Target: thiamine biosynthesis protein ThiS from Thermoprotei.

Target sequence: MVKVIILPNGDEVSIKFSRPVRLINVLKELGFNPEGVVALRGDELITEDDVVSDDDLLKLIKVRSFG

Starting antibody Fv, with the heavy (H:) and light (L:) chains each numbered sequentially: VH: QVQLVQSGAEVKKPGSSVKVSCKASGGTSDYNLYSWVRQAPGQGLEWMGWIDSSKDAFNYAQKFQGRVIITADESSNTAYMELNSLKSEDTAVYYCAKLEDDDDDDDDDDDPTGLNIWGQGTMVTVSS VL: DIVLTQTPLSLPVSLGDQASISCRSSQSLVDFYGNTNLHWYLQKPGQSPKLLIYKASNRLSGVPDRFSGSGSGTDFTLKISRVEAEDLGVYFCSQSELYTSMTFGAGTKLELK

The predicted pose of the binder on its target:
């Protein structure tokens, strides 16, 4: 299971993928706009092209848009 | 329109568990995303969690983490909420609810994000 | 955690009165797309909650136009222009986006004087 912590509110979403997927696919499954979040795996910034594996812990930090 | 029919009232002893079912029927939306909300007598509404079985994804409210298990069976269009280690404070009506997106196709910005379909509620009484 | 504070907790009215219910959020409810993810529910005695207003100001289909929602950011209001008997019950504000946690206000009981 991939665990996704959504900040600042602290939601913990668990989601299962049958195989490793790119971050962009995780974001799409959870209804996030990739431009609206910053993603961390541990302390490392990752991008939408980075591969997410089972047991990864992600932090998604929502960013504001005024547009 | 989708209808949600829940299992009947239950009386439980402290320390036991309860499993409430919620069967979806009718309508044109999929039956995959379910939310559970409870209401103690004379009190407000308290969100417990959701499951989306089509995505193998769930989210539990922190208060219930470790005690609640929310599952769904797509073959029967039924969601379940199991609450373990029951206390008298768990006496409440338990609702299942969902967002049914009847809206079209092009403009997701106009879609409701509130729960527009609710089950009838299931009274769970926890007493010695 | 997002906290929603409703005022008043009890609102006694006569039929035909205008009613106004406030909901305040501890955080902005505006998302990346500019949507304001505050919703209003009515729970009539002995019934399940019903969604009335979503995204601050949008009436769900079948909800009478005497109901209106307004506000943005953190301060929100539900107004009923002329209270009818079928409007009595408990009103809840709620915050949610798709796939997030959900929070409810404590409720406002709209009741006859």
């Amino acid at each position: 299971m991939v665990k996704v912590i959504i900040l600042p509110n602290g939601d913990e979403v668990s989601i299962k993928f049958s195989r490793p997927v790119r971050l962009i696919n995780v974001l799409k499954e959870l209804g996030f706009n990739p431009e609206g979040v910053v993603a961390l795996r541990g302390d490392e910034l990752i991008t939408e092209d980075d591969v997410v594996s089972d047991d990864d812990l992600l932090k998604l930090i929502k960013v504001r848009s005024f547009g | 329109q989708v209808q949600l029919v829940q299992s009947g009232a239950e009386v439980k002893k402290p320390g036991s568990s309860v499993k409430v079912s919620c069967k979806a029927s009718g309508g044109t939306s999929d039956y995959n995303l379910y939310s559970w909300v409870r209401q103690a007598p004379g009190q407000g509404l308290e969100w417990m969690g959701w499951i989306d079985s089509s995505k193998d994804a769930f989210n539990y409210a922190q208060k219930f983490q470790g005690r609640v298990i929310i599952t769904a069976d797509e073959s029967s269009n039924t969601a379940y909420m199991e609450l373990n280690s029951l206390k008298s404070e768990d006496t409440a009506v338990y609702y299942c609810a969902k967002l049914e997106d009847d809206d079209d196709d092009d403009d997701d910005d106009d879609d409701p994000t509130g729960l527009n379909i609710w089950g009838q509620g299931t009274m769970v009484t926890v007493s010695s | 955690d997002i906290v929603l504070t409703q005022t008043p907790l009890s609102l006694p009215v006569s039929l035909g009165d205008q009613a106004s219910i406030s909901c305040r959020s501890s955080q902005s409810l505006v998302d990346f797309y500019g949507n304001t993810n505050l919703h209003w529910y009515l729970q009539k005695p002995g019934q399940s909650p019903k969604l009335l207003i979503y995204k601050a100001s949008n009436r769900l289909s079948g909800v009478p136009d005497r109901f209106s929602g307004s506000g943005s950011g953190t301060d929100f209001t539900l107004k009923i222009s002329r209270v009818e008997a079928e409007d009595l019950g408990v009103y809840f504000c709620s915050q949610s986006e798709l796939y997030t946690s959900m929070t409810f206000g404590a409720g406002t009981k709209l009741e006859l004087k």

All structures and binding effects here are computed predictions, not measurements.

## Variant 1

The binder bearing L:F32Y and L:M102A is predicted to stick to the target as well as the starting design, which stays in place. In CDR-L1, L:Tyr32 rests against target Asn33, Glu35 and Gly36 as the phenylalanine does, but trades Ser65 for Phe66. The added hydroxyl forms no new hydrogen bond to the target. Neither side chain at L:102 makes lasting contact.

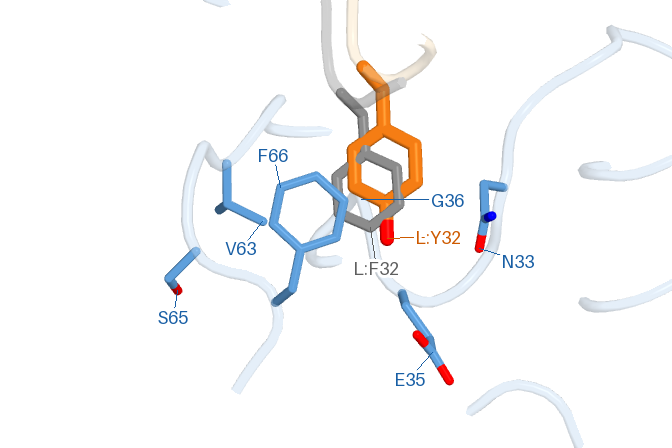
L:F32Y near target Asn33, Glu35, Gly36, Ser65 and Phe66, with the old side chain gray, the new one orange and target residues blue. Dashes in these pictures mark polar contacts in a single prediction; the text goes by what most predictions agree on, which may be fewer bonds.

## Variant 2

By the model's reckoning, the variant with H:K55L, H:F58L and L:L98K is a weaker binder than the starting design and is dropped. Its placement is uncertain, so only the old contacts offer clues. In CDR-H2, H:Lys55 forms a salt bridge with target Glu29, which leucine cannot do, and H:Phe58 lies against Met1 and Ser14. L:Leu98 only grazes Leu30. The missing charge is one plausible cause.

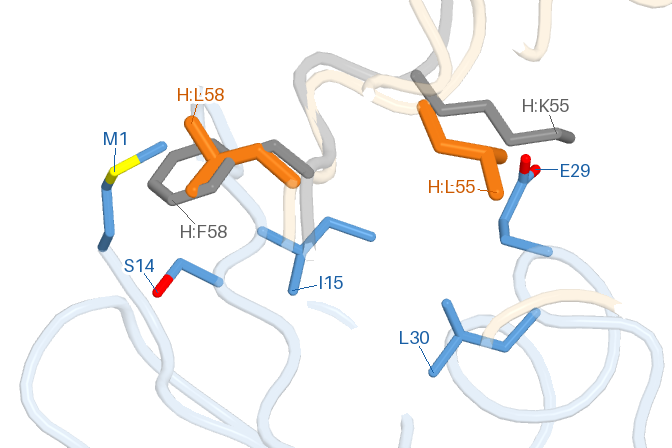
H:F58L and H:K55L with target Met1, Ser14, Ile15, Glu29 and Leu30.

## Variant 3

With H:D109E and H:P112K, predicted engagement of the target is essentially unchanged, and the starting design stands. Neither CDR-H3 position touches the target consistently, before or after. Elsewhere, H:Asp56 stops leaning on target Lys16, at no evident cost.

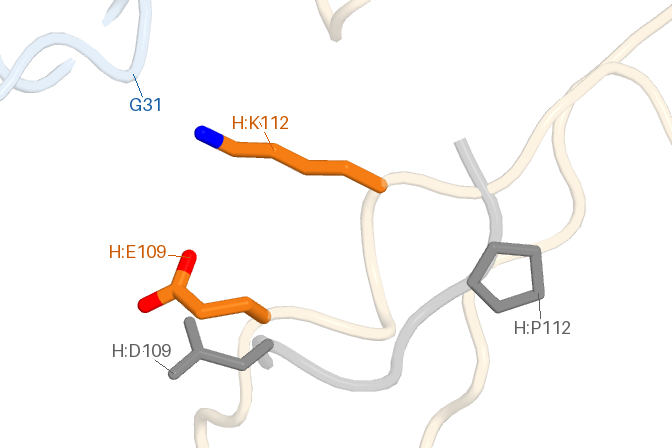
H:P112K and H:D109E with target Gly31, the old binder laid onto the new pose.

## Variant 4

The binder bearing H:K55H, H:A57V and L:T100Y is expected to hold the target less well than the starting design and is not kept. The model cannot place it reliably. Histidine is shorter than lysine and mostly neutral, so it probably forfeits the salt bridge to target Glu29. Branched valine may also crowd Ile15, which H:Ala57 contacts, while tyrosine adds bulk where L:Thr100 just brushes Asp11 and Lys62.

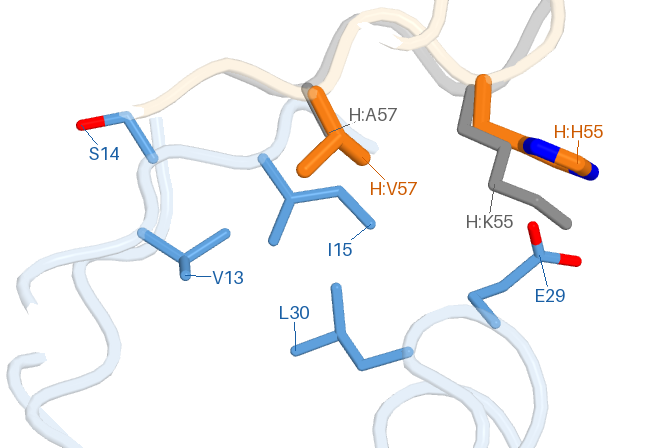
H:K55H and H:A57V with target Val13, Ser14, Ile15, Glu29 and Leu30, the variant laid onto the earlier design's pose.

## Variant 5

The variant with H:D56E, L:Q27F and L:Y33S is modelled as a stronger binder than the starting design and becomes the best design so far. H:Glu56 retains both the main-chain hydrogen bond and the side contact with target Lys16. L:Phe27 finds no consistent partner here, where glutamine skims Pro8. L:Ser33 gives up the tyrosine's hydrogen bond and most of its contact with Asn33. These contacts do not explain the gain.

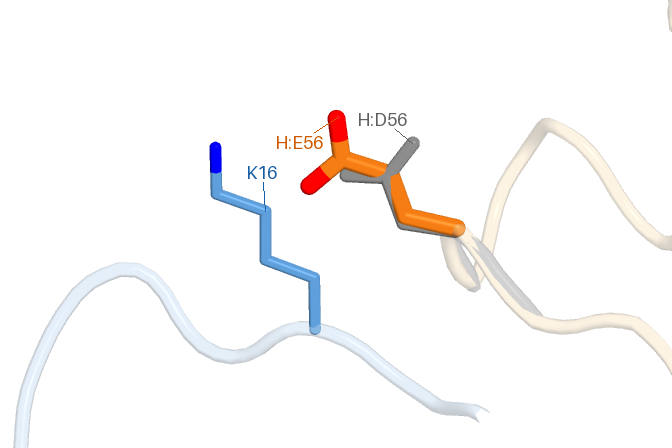
H:D56E beside target Lys16.

## Variant 6

Under L:S33T and L:Y99V, predicted engagement falls far below that of the best design so far, and both swaps are discarded. No dependable binding position emerges. L:Ser33 hardly reaches target Asn33, whereas L:Tyr99 in CDR-L3 sits against the hydrophobic Leu30. Valine may be too short to cover that leucine, though the threonine could also contribute.

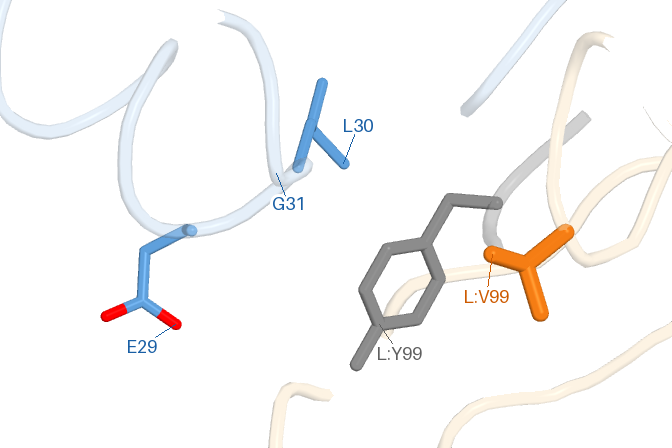
L:Y99V with target Glu29, Leu30 and Gly31, the variant laid onto the earlier design's pose.

## Variant 7

The binder bearing H:F58W and L:Y99H is predicted to stick far worse than the best design so far and is set aside. Its pose is unreliable. H:Phe58 pairs backbone to backbone with target Ser14, an arrangement that bulkier tryptophan might strain. At L:99, histidine offers Leu30 a smaller, more polar ring than tyrosine does.

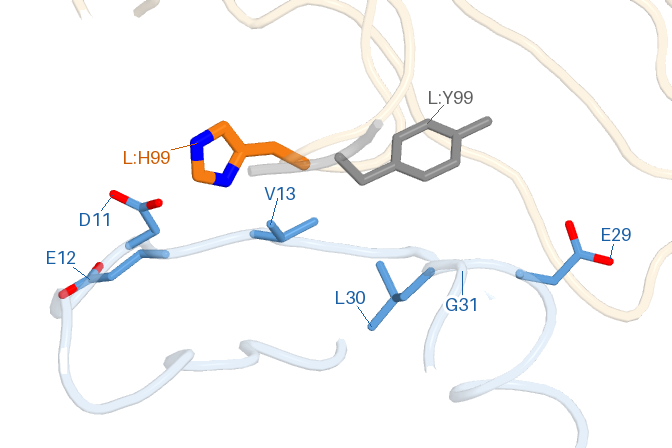
L:Y99H with target Asp11, Glu12, Val13, Glu29, Leu30 and Gly31.

## Variant 8

By the model's reckoning, H:D111S, H:L115Y and L:F32Q give a stronger binder, which takes over as the best design so far. L:Gln32 touches target Asn33, Glu35 and Gly36 just as phenylalanine does, so this polar patch seems not to need a ring. Both CDR-H3 positions remain out of steady contact. The unchanged H:Asn59 gains hydrogen bonds to Asp11 and the Glu12 backbone, which may account for the improvement but cannot be traced to one swap.

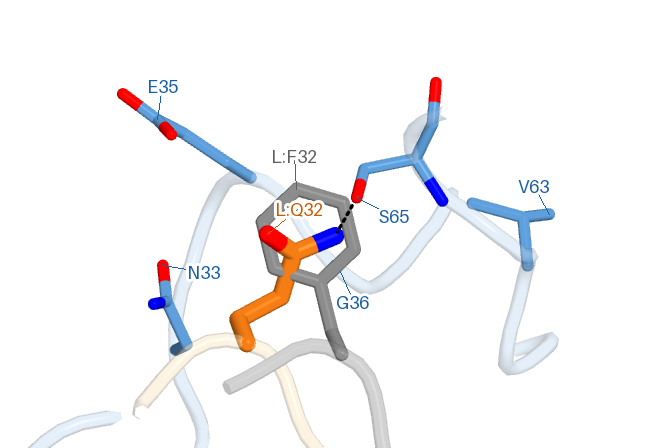
L:F32Q with target Asn33, Glu35, Gly36, Val63 and Ser65.

## Variant 9

Computed engagement wanes with L:F27L and L:S101R, so the best design so far is retained. L:Leu27 preserves the contact that L:Phe27 now has with target Pro8. L:Arg101 keeps the backbone hydrogen bond to Asp11 and replaces serine's side-chain bond with a salt bridge. However, H:Asn59 loses its close fit on Asp11 and its bond to Glu12, and L:Asp1 loses its backbone bond to Pro8. The long arginine may disturb more than its charge repays.

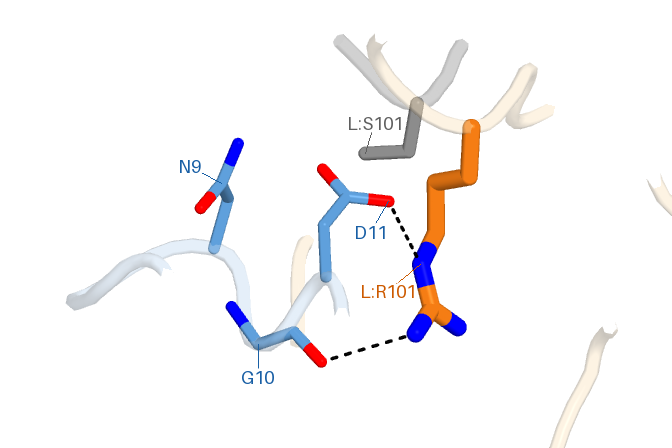
L:S101R with target Asn9, Gly10 and Asp11.

## Variant 10

The binder bearing H:K55R, H:N59H and L:L98W is expected to stick far worse than the best design so far and goes no further. The model is unsure where it sits. A histidine ring may not reproduce the bonds from H:Asn59 to target Asp11 and Glu12. Arginine keeps the charge facing Glu29 but changes its shape, and tryptophan adds bulk near Leu30.

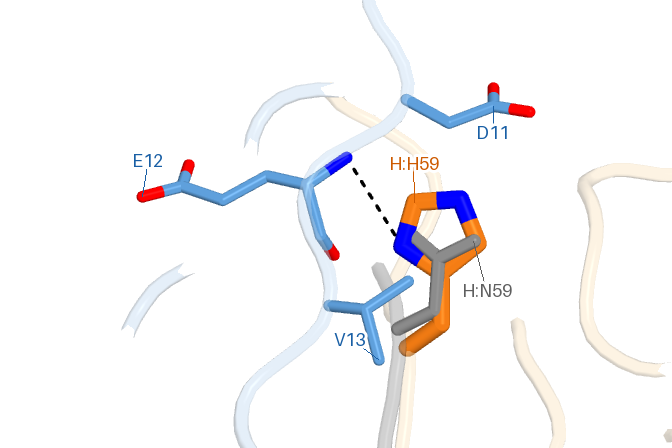
H:N59H with target Asp11, Glu12 and Val13.

## Variant 11

The variant with H:N59R, L:F27Y and L:Q95H is modelled as a far weaker binder than the best design so far and is rejected. It has no trustworthy pose. Arginine could complement target Asp11 in charge, but is probably too long for the space H:Asn59 fills beside Val13. The light-chain swaps alter the ring on Pro8 and a marginal contact with Asn9, so the cause stays open.

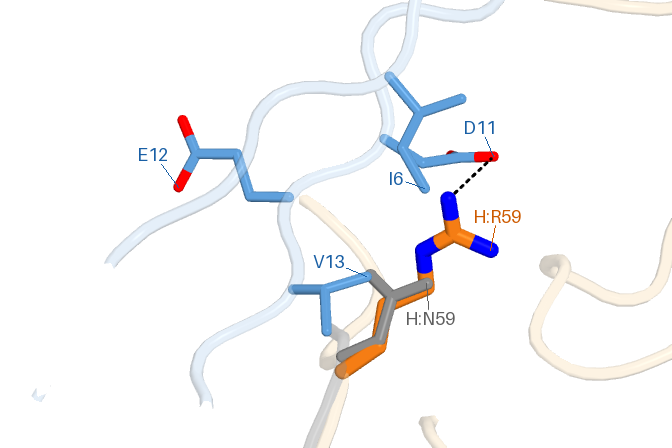
H:N59R with target Ile6, Asp11, Glu12 and Val13.

## Variant 12

With H:N59Y, L:E97K and L:S101E, predicted engagement drops steeply, leaving the best design so far in place. The pose is doubtful, and each swap has a plausible cost. Tyrosine replaces the compact hydrogen-bonding amide at H:59. L:Lys97 puts a positive charge where glutamate pairs with target Lys62, and L:Glu101 brings a negative one to Asp11.

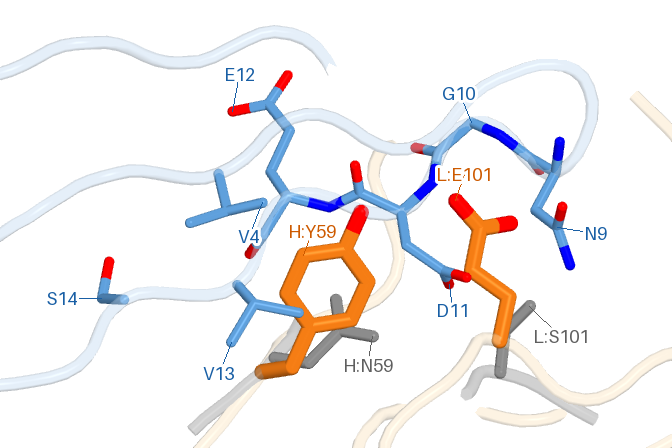
H:N59Y and L:S101E with target Val4 and Asn9 through Ser14, the variant laid onto the earlier design's pose.

## Variant 13

The binder bearing H:Y31I and L:N37Y is predicted to stick better than the best design so far and replaces it. Neither position, in CDR-H1 or CDR-L1, has a stable target contact with either side chain. L:Phe27 and L:Ser28 now meet target Arg64, while L:Gln32 leaves Asn33 and Gly36, and H:Asn59 loses its bond to Glu12. The benefit looks indirect, perhaps a resettling of CDR-L1.

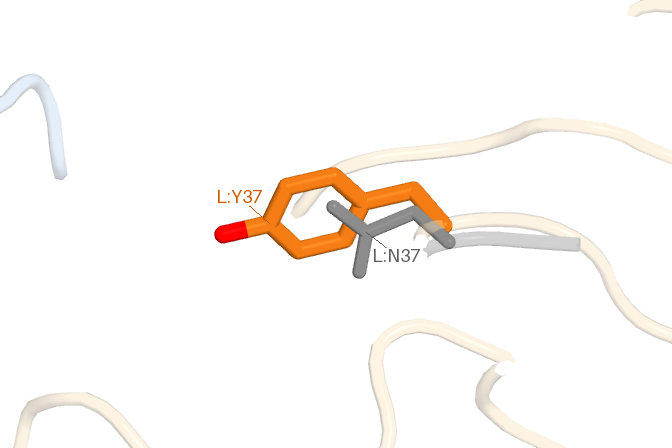
L:N37Y, with no target residue close enough to be drawn.

## Variant 14

By the model's reckoning, the variant with H:L99V and L:S101G is a stronger binder, and it is now the best design so far. H:99 in CDR-H3 makes no regular contact either way. L:Gly101 loses serine's side-chain bond to target Asp11 but keeps the backbone one. H:Asn59 regains its bond to Glu12, H:Lys55 adds one to the Glu29 backbone, and L:Thr100 meets target Phe32. Glycine may let the loop seat more closely, consistent with the predicted losses in variants carrying arginine or glutamate here.

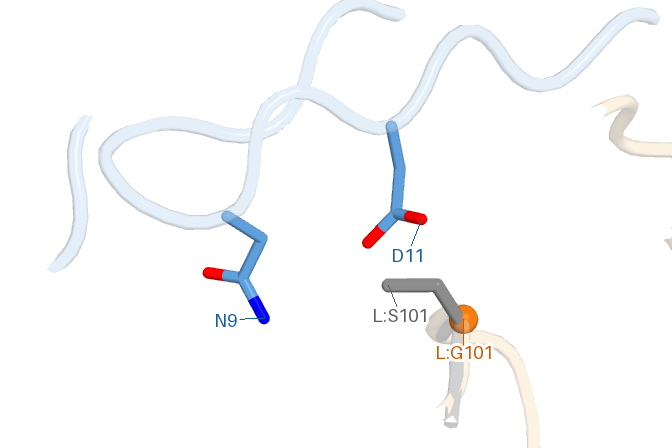
L:S101G with target Asn9 and Asp11.

## Variant 15

Modelled engagement weakens sharply with H:E56G, H:N59Q and L:Y99H, and none of them is carried forward. H:Gly56 keeps the backbone bond to target Lys16 but has no side chain to lay against it. H:Gln59 still bonds to Asp11, yet only touches Glu12, losing the bond to its backbone. L:His99 stays on Leu30. H:Lys55 also loses its bond to the Glu29 backbone, and L:Phe27 its contact with Lys62. Several small losses may add up.

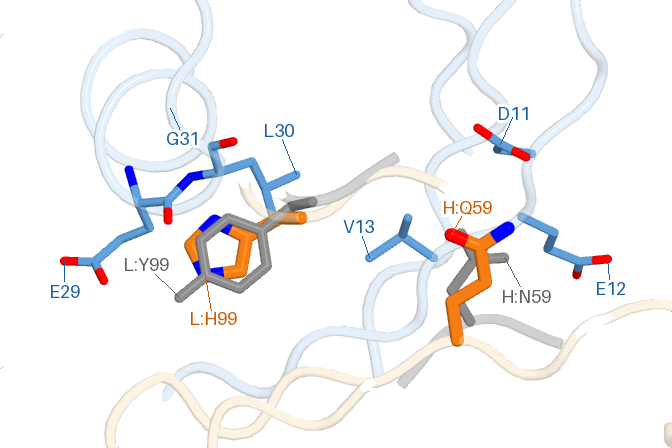
H:N59Q and L:Y99H with target Asp11, Glu12, Val13, Glu29, Leu30 and Gly31.

## The overall best design

Variant 14 is the best overall, combining its swaps with those of variants 5, 8 and 13. It is predicted to bind far better than the start, with a confidently modelled interface.

Final sequence: VH: QVQLVQSGAEVKKPGSSVKVSCKASGGTSDINLYSWVRQAPGQGLEWMGWIDSSKEAFNYAQKFQGRVIITADESSNTAYMELNSLKSEDTAVYYCAKVEDDDDDDDDDDSPTGYNIWGQGTMVTVSS VL: DIVLTQTPLSLPVSLGDQASISCRSSFSLVDQSGNTYLHWYLQKPGQSPKLLIYKASNRLSGVPDRFSGSGSGTDFTLKISRVEAEDLGVYFCSQSELYTGMTFGAGTKLELK

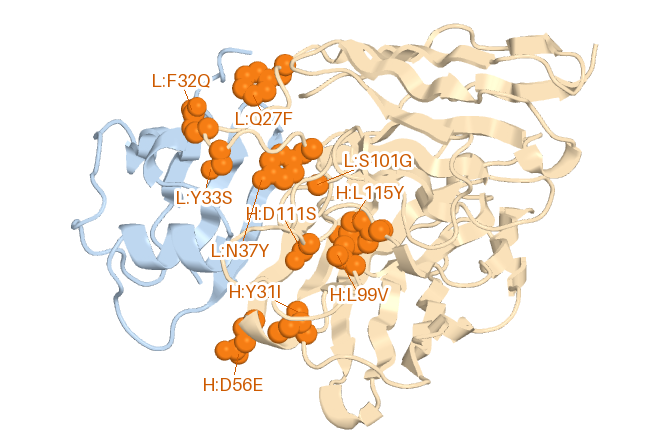
The whole final complex, with the target pale blue, the binder pale orange and side chains that differ from the start as orange spheres.

## What the target wants

The predictions favor CDR-H2 lying along the target strand from Asp11 to Lys16. H:Glu56 and H:Phe58 supply backbone hydrogen bonds, while H:Trp50, H:Ala57 and the H:Phe58 ring cover Val13, Ile15 and Met1. They also favor a compact amide at H:59, lysine at H:55 facing Glu29, and an acid at L:97 facing Lys62.

On the light chain, the preferred pattern is tyrosine at L:99 against Leu30, a minimal residue at L:101 beside Asp11, and phenylalanine at L:27 against Pro8, Lys62 and Arg64. Backbone bonds from L:Asp1 to Pro8, and from L:Val30 and L:Asp31 to Ser65, complete the grip. L:32 tolerates aromatic or polar side chains.

The predictions disfavor enlarging H:Asn59, replacing H:Lys55, H:Phe58 or L:Tyr99, putting long charged side chains at L:101, and setting like charges face to face. Because every variant combines swaps, these preferences are inferences rather than isolated effects.